Editing a nanobody against a Hymenobacter RelE/ParE family toxin

The nanobody covered a mostly helical face of its target, a type II toxin-antitoxin system RelE/ParE family toxin from Hymenobacter, along with an adjoining strand. Because the structures were modeled rather than measured, every effect on binding described here is a prediction.

Target sequence: MSDSNGQIRSLKIYGDEFWTFYNKQNQKIQDRILWTFRLIREIPVVPEKYLKHLTGTVGLYEIRISAGSDIFRIFCFFDEGRLVIVLNGFQKKTQKTPPNEIERAERLRKQYYEDKAK

Starting nanobody: QVQLQESGGGLVQAGDSLRLSCAASGRVFKFNVMGWFRQAPGKEREFVAASNNKDYVADSVKGRFTISRNNAKNTVYLQMNSLKPEDTAVYYCVAVTFTPDGSRNLWDIDFYWGQGTQVTVSS

Co-folded model of the target and the binder:
Amino acid sequence: MSDSNGQIRSLKIYGDEFWTFYNKQNQKIQDRILWTFRLIREIPVVPEKYLKHLTGTVGLYEIRISAGSDIFRIFCFFDEGRLVIVLNGFQKKTQKTPPNEIERAERLRKQYYEDKAK
Amino acid sequence: QVQLQESGGGLVQAGDSLRLSCAASGRVFKFNVMGWFRQAPGKEREFVAASNNKDYVADSVKGRFTISRNNAKNTVYLQMNSLKPEDTAVYYCVAVTFTPDGSRNLWDIDFYWGQGTQVTVSS
Repeated sequence: MSDSNGQIRSLKIYGDEFWTFYNKQNQKIQDRILWTFRLIREIPVVPEKYLKHLTGTVGLYEIRISAGSDIFRIFCFFDEGRLVIVLNGFQKKTQKTPPNEIERAERLRKQYYEDKAK
Repeated sequence: QVQLQESGGGLVQAGDSLRLSCAASGRVFKFNVMGWFRQAPGKEREFVAASNNKDYVADSVKGRFTISRNNAKNTVYLQMNSLKPEDTAVYYCVAVTFTPDGSRNLWDIDFYWGQGTQVTVSS
């Protein structure tokens, strides 16, 4: 019942960098990340407060998490068949997305496709 | 293949307590997170509580609800004290797994939902 009513996307984590980020967070943040992942899997049109295309990139998206004044971002992209690939996450400490986090996501996406081709 | 079965719902009066249980069966015997959501008539499903390494409850039920789990039985419990009419809802069990996807540095995250158990609190 619940699966037949809810899931329209699959979600996978690539590599270890997301897990390093995730495991550093307290339980409140970890839970919010997971419940946001659930929304992304289940909602046909995900509001921009949860998922937004990262301007200036080809196909990178940011998953958007907040807890009070704490702001977190998780980078992902879409692969074939409504598959979301999660790459890295970080706490956002300024209004500007750190360029090195974008570069990290791009490197991880490249690695993902290299692994997939093997 | 994984099935979650809630129990313990019912009709009670304001101020009463209830304890919900949710038992999992199937091939997956270890869940990374177990928890509870609820849905009142005409409203969206909302988070109530989750248990991972530590327990967490929503602010709206803090001090009244407590979550616990028995990992050996793949069972999670929701102790609901000082119930109020606004707690009236169908309560759903949820479980989450993080599973290695084999050879390419991938992990699956899967969510499993129960069928729900009705809790009704009359004033």

Residues are numbered sequentially along each chain, not by an antibody scheme. Each design was made from, and compared with, the best one so far, called the parent sequence.

F98M/L106I changed CDR3, where Phe98 had packed on the target's Trp19, Tyr22 and Leu34, and Leu106 on its Lys12, Tyr14 and Tyr112. With these edits, predicted affinity fell, and the parent sequence stayed. Met98 lost Tyr22 and Ile106 kept only Lys12, so reduced packing against tyrosine rings at either site could have been responsible.

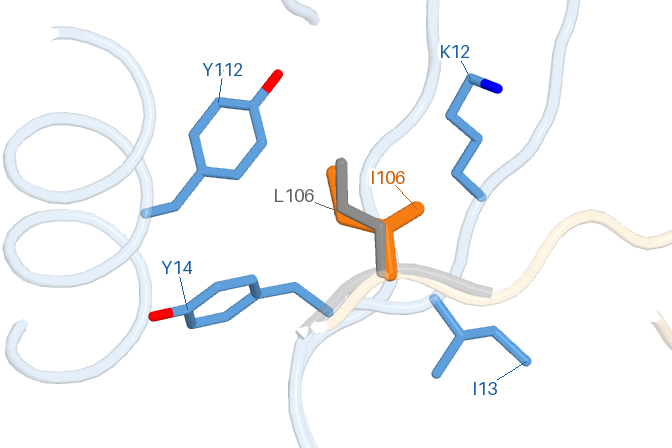
L106I beside target Lys12, Tyr14 and Tyr112, with the old side chain gray, the new one orange and target residues blue. Here and below, any dashes link polar atoms that lie close in one sampled model; the discussion ignores those that don't recur across predictions.

K54N replaced a CDR2 lysine that only grazed the target's Gln27. Modeled binding showed a gain, and this design became the parent sequence. The backbone of Asn54 hydrogen-bonded to Gln27, suggesting that the shorter, neutral residue let the loop settle closer.

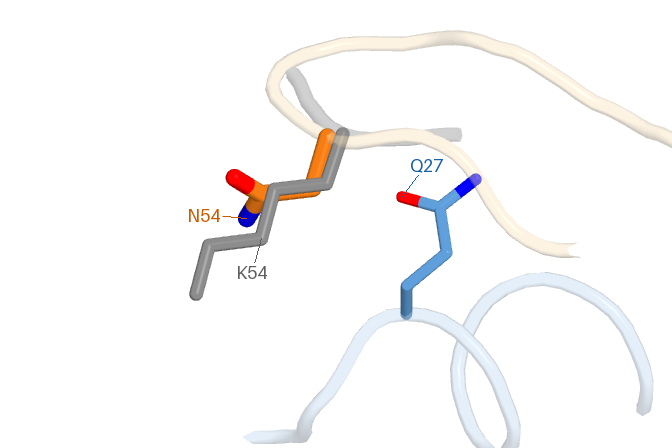
K54N beside target Gln27.

N52G/Y56N altered CDR2, where Asn52 had hydrogen-bonded to the target's Gln30 and Tyr56 had rested on its Gln27 and Lys28. The resulting binder was predicted to bind far more avidly and became the parent sequence. Asn56 kept that packing and added a hydrogen bond to the target's Asp31. Gly52 made little contact, but its neighbor Asn53 now bonded to Gln27 and Gln30, perhaps because glycine made room. The edits' separate shares were unclear from this design.

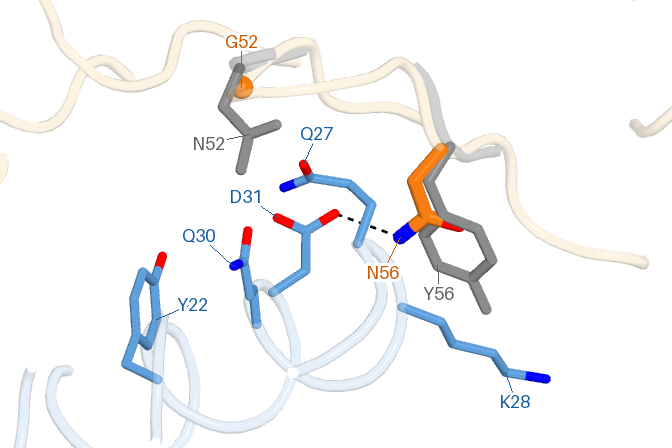
N52G/Y56N among target Gln27, Lys28, Gln30 and Asp31.

D108T/I109V replaced CDR3's Asp108, which formed a salt bridge with the target's Lys12, and Ile109, which packed on the target's Ile13, Trp19 and Phe37. Predicted affinity was roughly preserved, and the edits were not kept. The salt bridge and the Trp19 and Phe37 packing disappeared. In possible compensation, Val109 paired backbones with the target's Leu11, and the binder's Asp110 formed a salt bridge with Arg41.

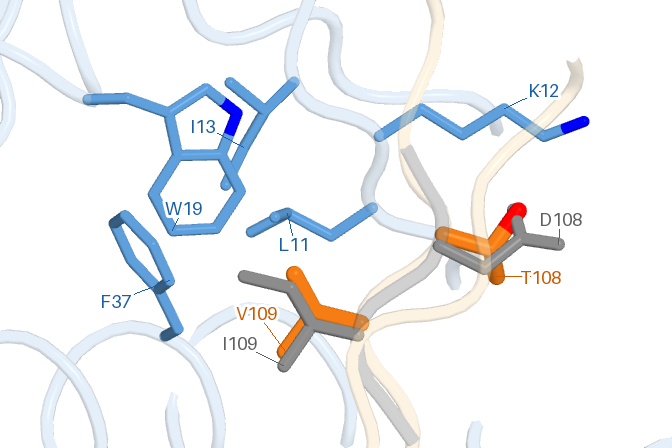
D108T/I109V near target Leu11, Lys12, Ile13, Trp19 and Phe37.

N56Y/V96T restored tyrosine in place of the asparagine bonded to the target's Asp31 and changed CDR3's Val96, which had no steady contact in this parent sequence. The computed result was a large loss of binding, and the design was dropped. Tyr56 lost Asp31, while Thr96 put a polar side chain against the target's hydrophobic Leu34. Either could have been costly.

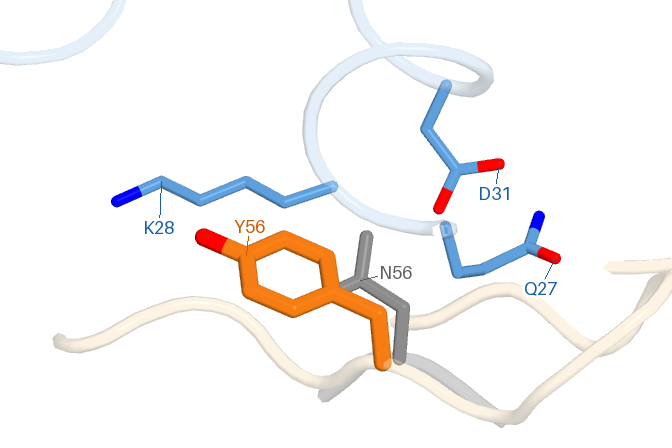
N56Y beside target Gln27, Lys28 and Asp31.

G52T added a side chain where glycine had only brushed the target's Gln27. The binder was expected to bind much less avidly, so glycine stayed. Thr52 packed on and hydrogen-bonded to Gln27, but the binder's Asn53 lost its bonds to Gln27 and Gln30. A side chain here apparently cost its neighbor more than it contributed itself.

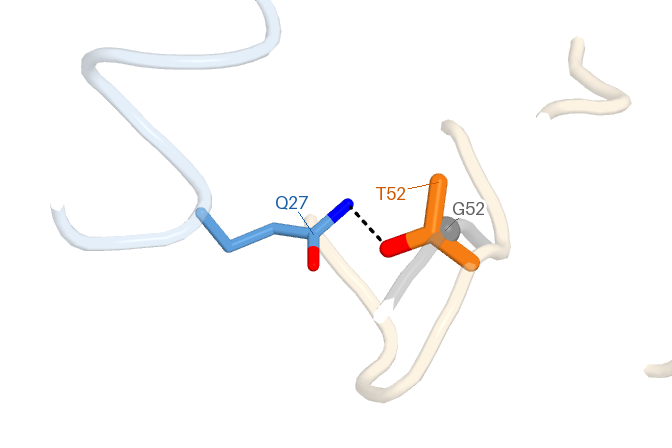
G52T beside target Gln27.

N53K/N54G replaced two CDR2 asparagines whose backbones bonded to the target's Gln27, with Asn53 also bonding to Gln30. Modeled affinity held about level, and the parent sequence stood. The backbone bonds survived, and Lys53 traded the Gln30 bond for bonds to the backbone of the target's Asn23 and Gln25. The loop's path seemed to matter more than these particular side chains.

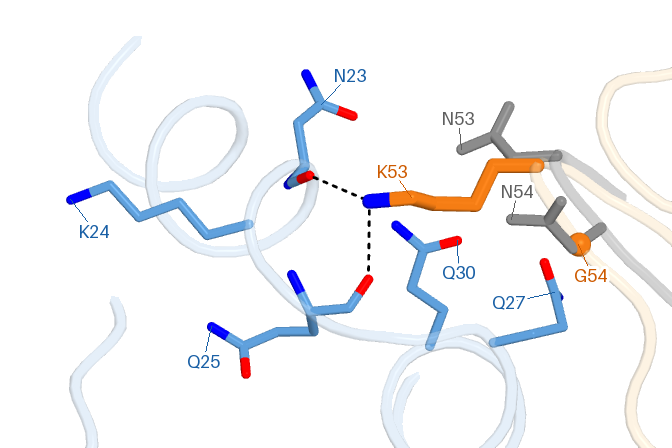
N53K/N54G near target Asn23, Gln25, Gln27 and Gln30.

G52Y/N105Q changed the glycine near the target's Gln27 and CDR3's Asn105, which packed on the target's Tyr14 and paired backbones with Gly15. The prediction was a loss relative to the parent sequence, which was retained. Gln105 kept those contacts, whereas Tyr52 made only glancing ones and the binder's Asn53 again lost its hydrogen bonds. That made position 52 the likelier cause.

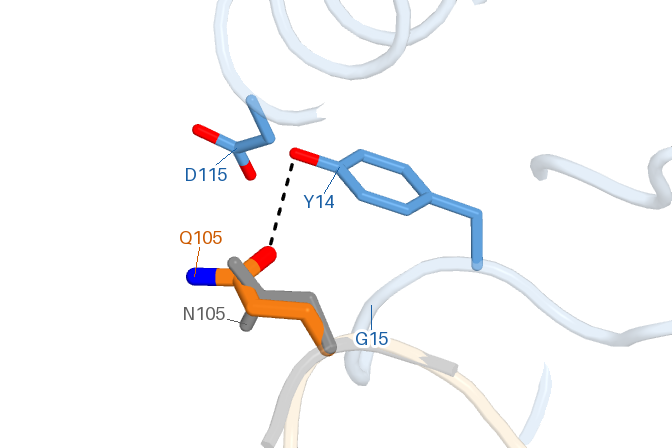
N105Q near target Tyr14, Gly15 and Asp115.

F98L/N105Q combined the same edit beside the target's Tyr14 and Gly15 with replacement of the ring lying on its Trp19, Tyr22 and Leu34. This binder was predicted to bind far less avidly and was set aside. Gln105 again kept its contacts, but Leu98 reached only Trp19. Elsewhere, the binder's Asn53 lost its Gln30 bond and Trp107 its packing on Ile13. As with methionine, a non-aromatic residue seemed to fill the site poorly, though neither was tested alone.

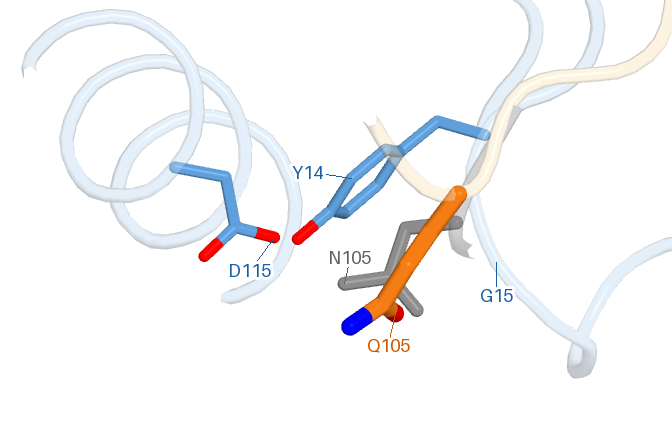
N105Q with target Tyr14, Gly15 and Asp115.

L106W/I109V changed the leucine on the target's Tyr14 and Tyr112 and the isoleucine on its Ile13, Trp19 and Phe37. Computed affinity stayed about the same, and neither edit was carried forward. Trp106 kept both tyrosines and also reached the target's Lys12 and Lys116, while Val109 again exchanged Trp19 and Phe37 for Leu11. Gains and losses may have canceled.

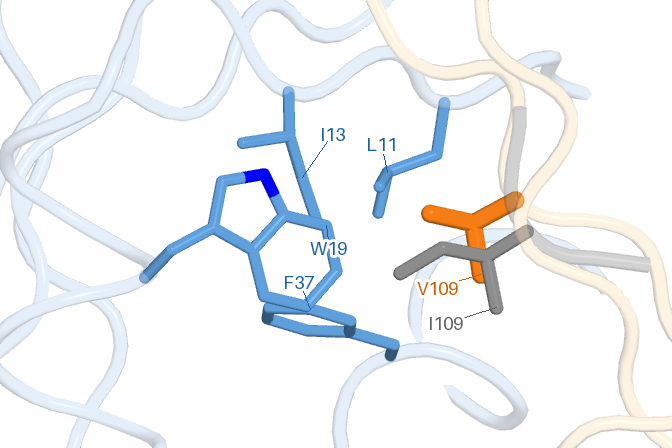
I109V among target Leu11, Ile13, Trp19 and Phe37.

D55T replaced a CDR2 aspartate at the fringe of the target's Gln27. Predicted binding was on a par with the parent sequence, which remained in place. Thr55 was just as peripheral, so the charge there probably contributed little.

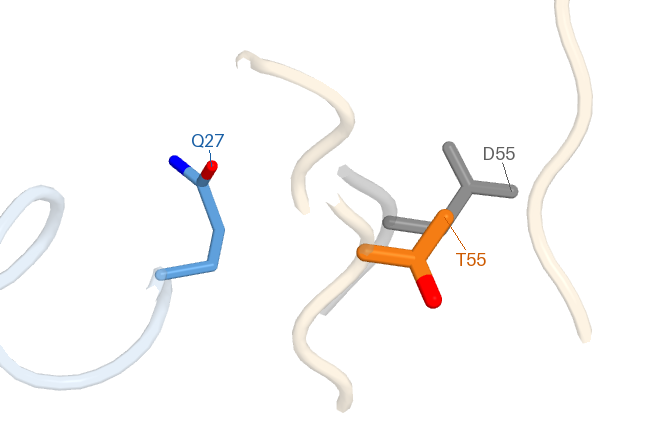
D55T beside target Gln27.

L106Q/F111V changed the leucine on the target's Tyr14 and Tyr112 together with CDR3's Phe111, which packed on its Leu34, Arg38 and Arg41. The binder was expected to bind much more weakly and was discarded. It could not be placed reliably on the target, leaving no new contacts to read. Making one hydrophobic contact polar and shrinking another plausibly removed too much packing.

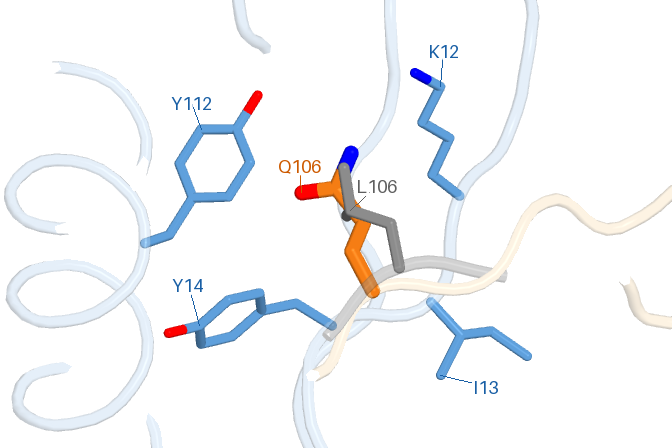
L106Q near target Lys12, Tyr14 and Tyr112.

A58E/F111Y replaced CDR2's Ala58, which had no steady contact, and the same phenylalanine on the target's Leu34, Arg38 and Arg41. Predicted affinity climbed, and this design became the parent sequence. Tyr111 kept the ring's packing, added the target's Trp35 and hydrogen-bonded to the backbone of Leu34. The binder's Val33 and Arg104 also picked up Leu34 and Lys116, respectively. Glu58 made no lasting contact, so tyrosine was the likelier contributor, although a charge effect could not be excluded.

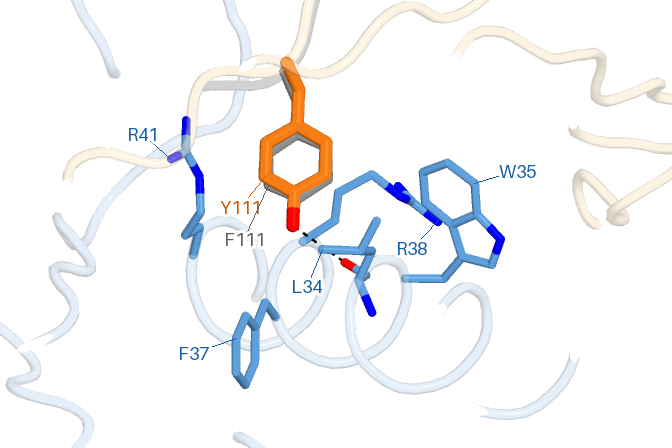
F111Y among target Leu34, Trp35, Arg38 and Arg41.

F29D/D55T changed CDR1's Phe29, which did not steadily touch the target, and the aspartate skimming the target's Gln27. The modeled result was near parity, and the parent sequence was kept. Neither new residue engaged the target any further, consistent with both lying outside the core of the interface.

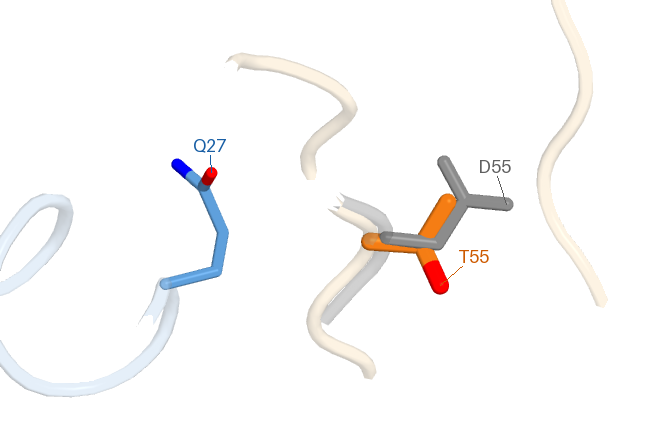
D55T next to target Gln27.

Y111K replaced the tyrosine that bonded to the target's Leu34 and packed on its Trp35, Arg38 and Arg41. The binder was predicted to bind far less avidly, so tyrosine stayed. No dependable binding arrangement emerged. Lysine removed the ring and would have brought positive charge close to the arginines, both likely penalties.

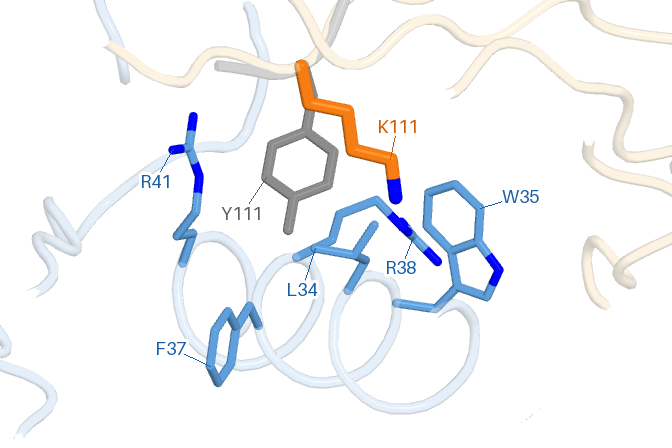
Y111K laid onto the earlier design's pose, with target Leu34, Trp35, Arg38 and Arg41.

The best design overall carried N52G/K54N/Y56N/A58E/F111Y. Its interface was modeled with confidence, and it was predicted to bind far better than the starting nanobody.

Its sequence: QVQLQESGGGLVQAGDSLRLSCAASGRVFKFNVMGWFRQAPGKEREFVAASGNNDNVEDSVKGRFTISRNNAKNTVYLQMNSLKPEDTAVYYCVAVTFTPDGSRNLWDIDYYWGQGTQVTVSS

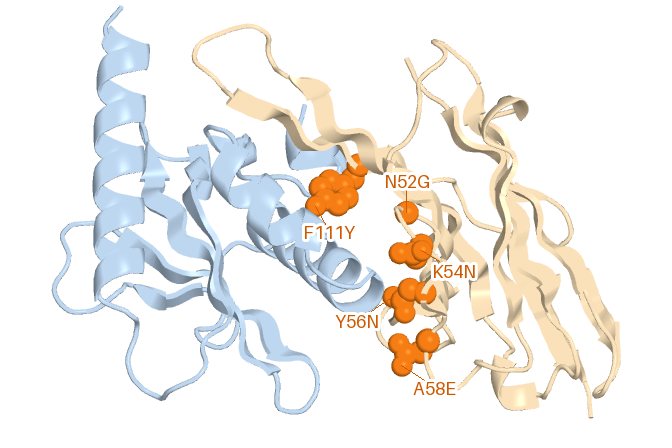
The whole final complex, with the target pale blue, the binder pale orange and side chains that differ from the start as orange spheres.

The predictions favored aromatic rings on the target's helical face: phenylalanine at binder position 98 against Trp19, Tyr22 and Leu34, and tyrosine at 111 against Leu34, Trp35 and the arginines. Along the target's strand, the better designs kept backbone pairing from binder residues 105 and 107, with leucine at 106 covering Tyr14 and Tyr112; tryptophan there also appeared tolerable. The binder's Phe37, Phe47 and Val94 covered the target's Trp35 but were never varied.

At the target's polar patch of Gln27, Gln30 and Asp31, the predictions favored a compact, hydrogen-bonding CDR2, with glycine at 52, asparagine at 56 and a small neutral residue at 54. Binder positions 29, 53 and 55 seemed permissive. The models argued against a side chain at 52 and lysine at 111 and, less conclusively because those edits came in pairs, against non-aromatic residues at 98, valine at 111, and isoleucine or glutamine at 106.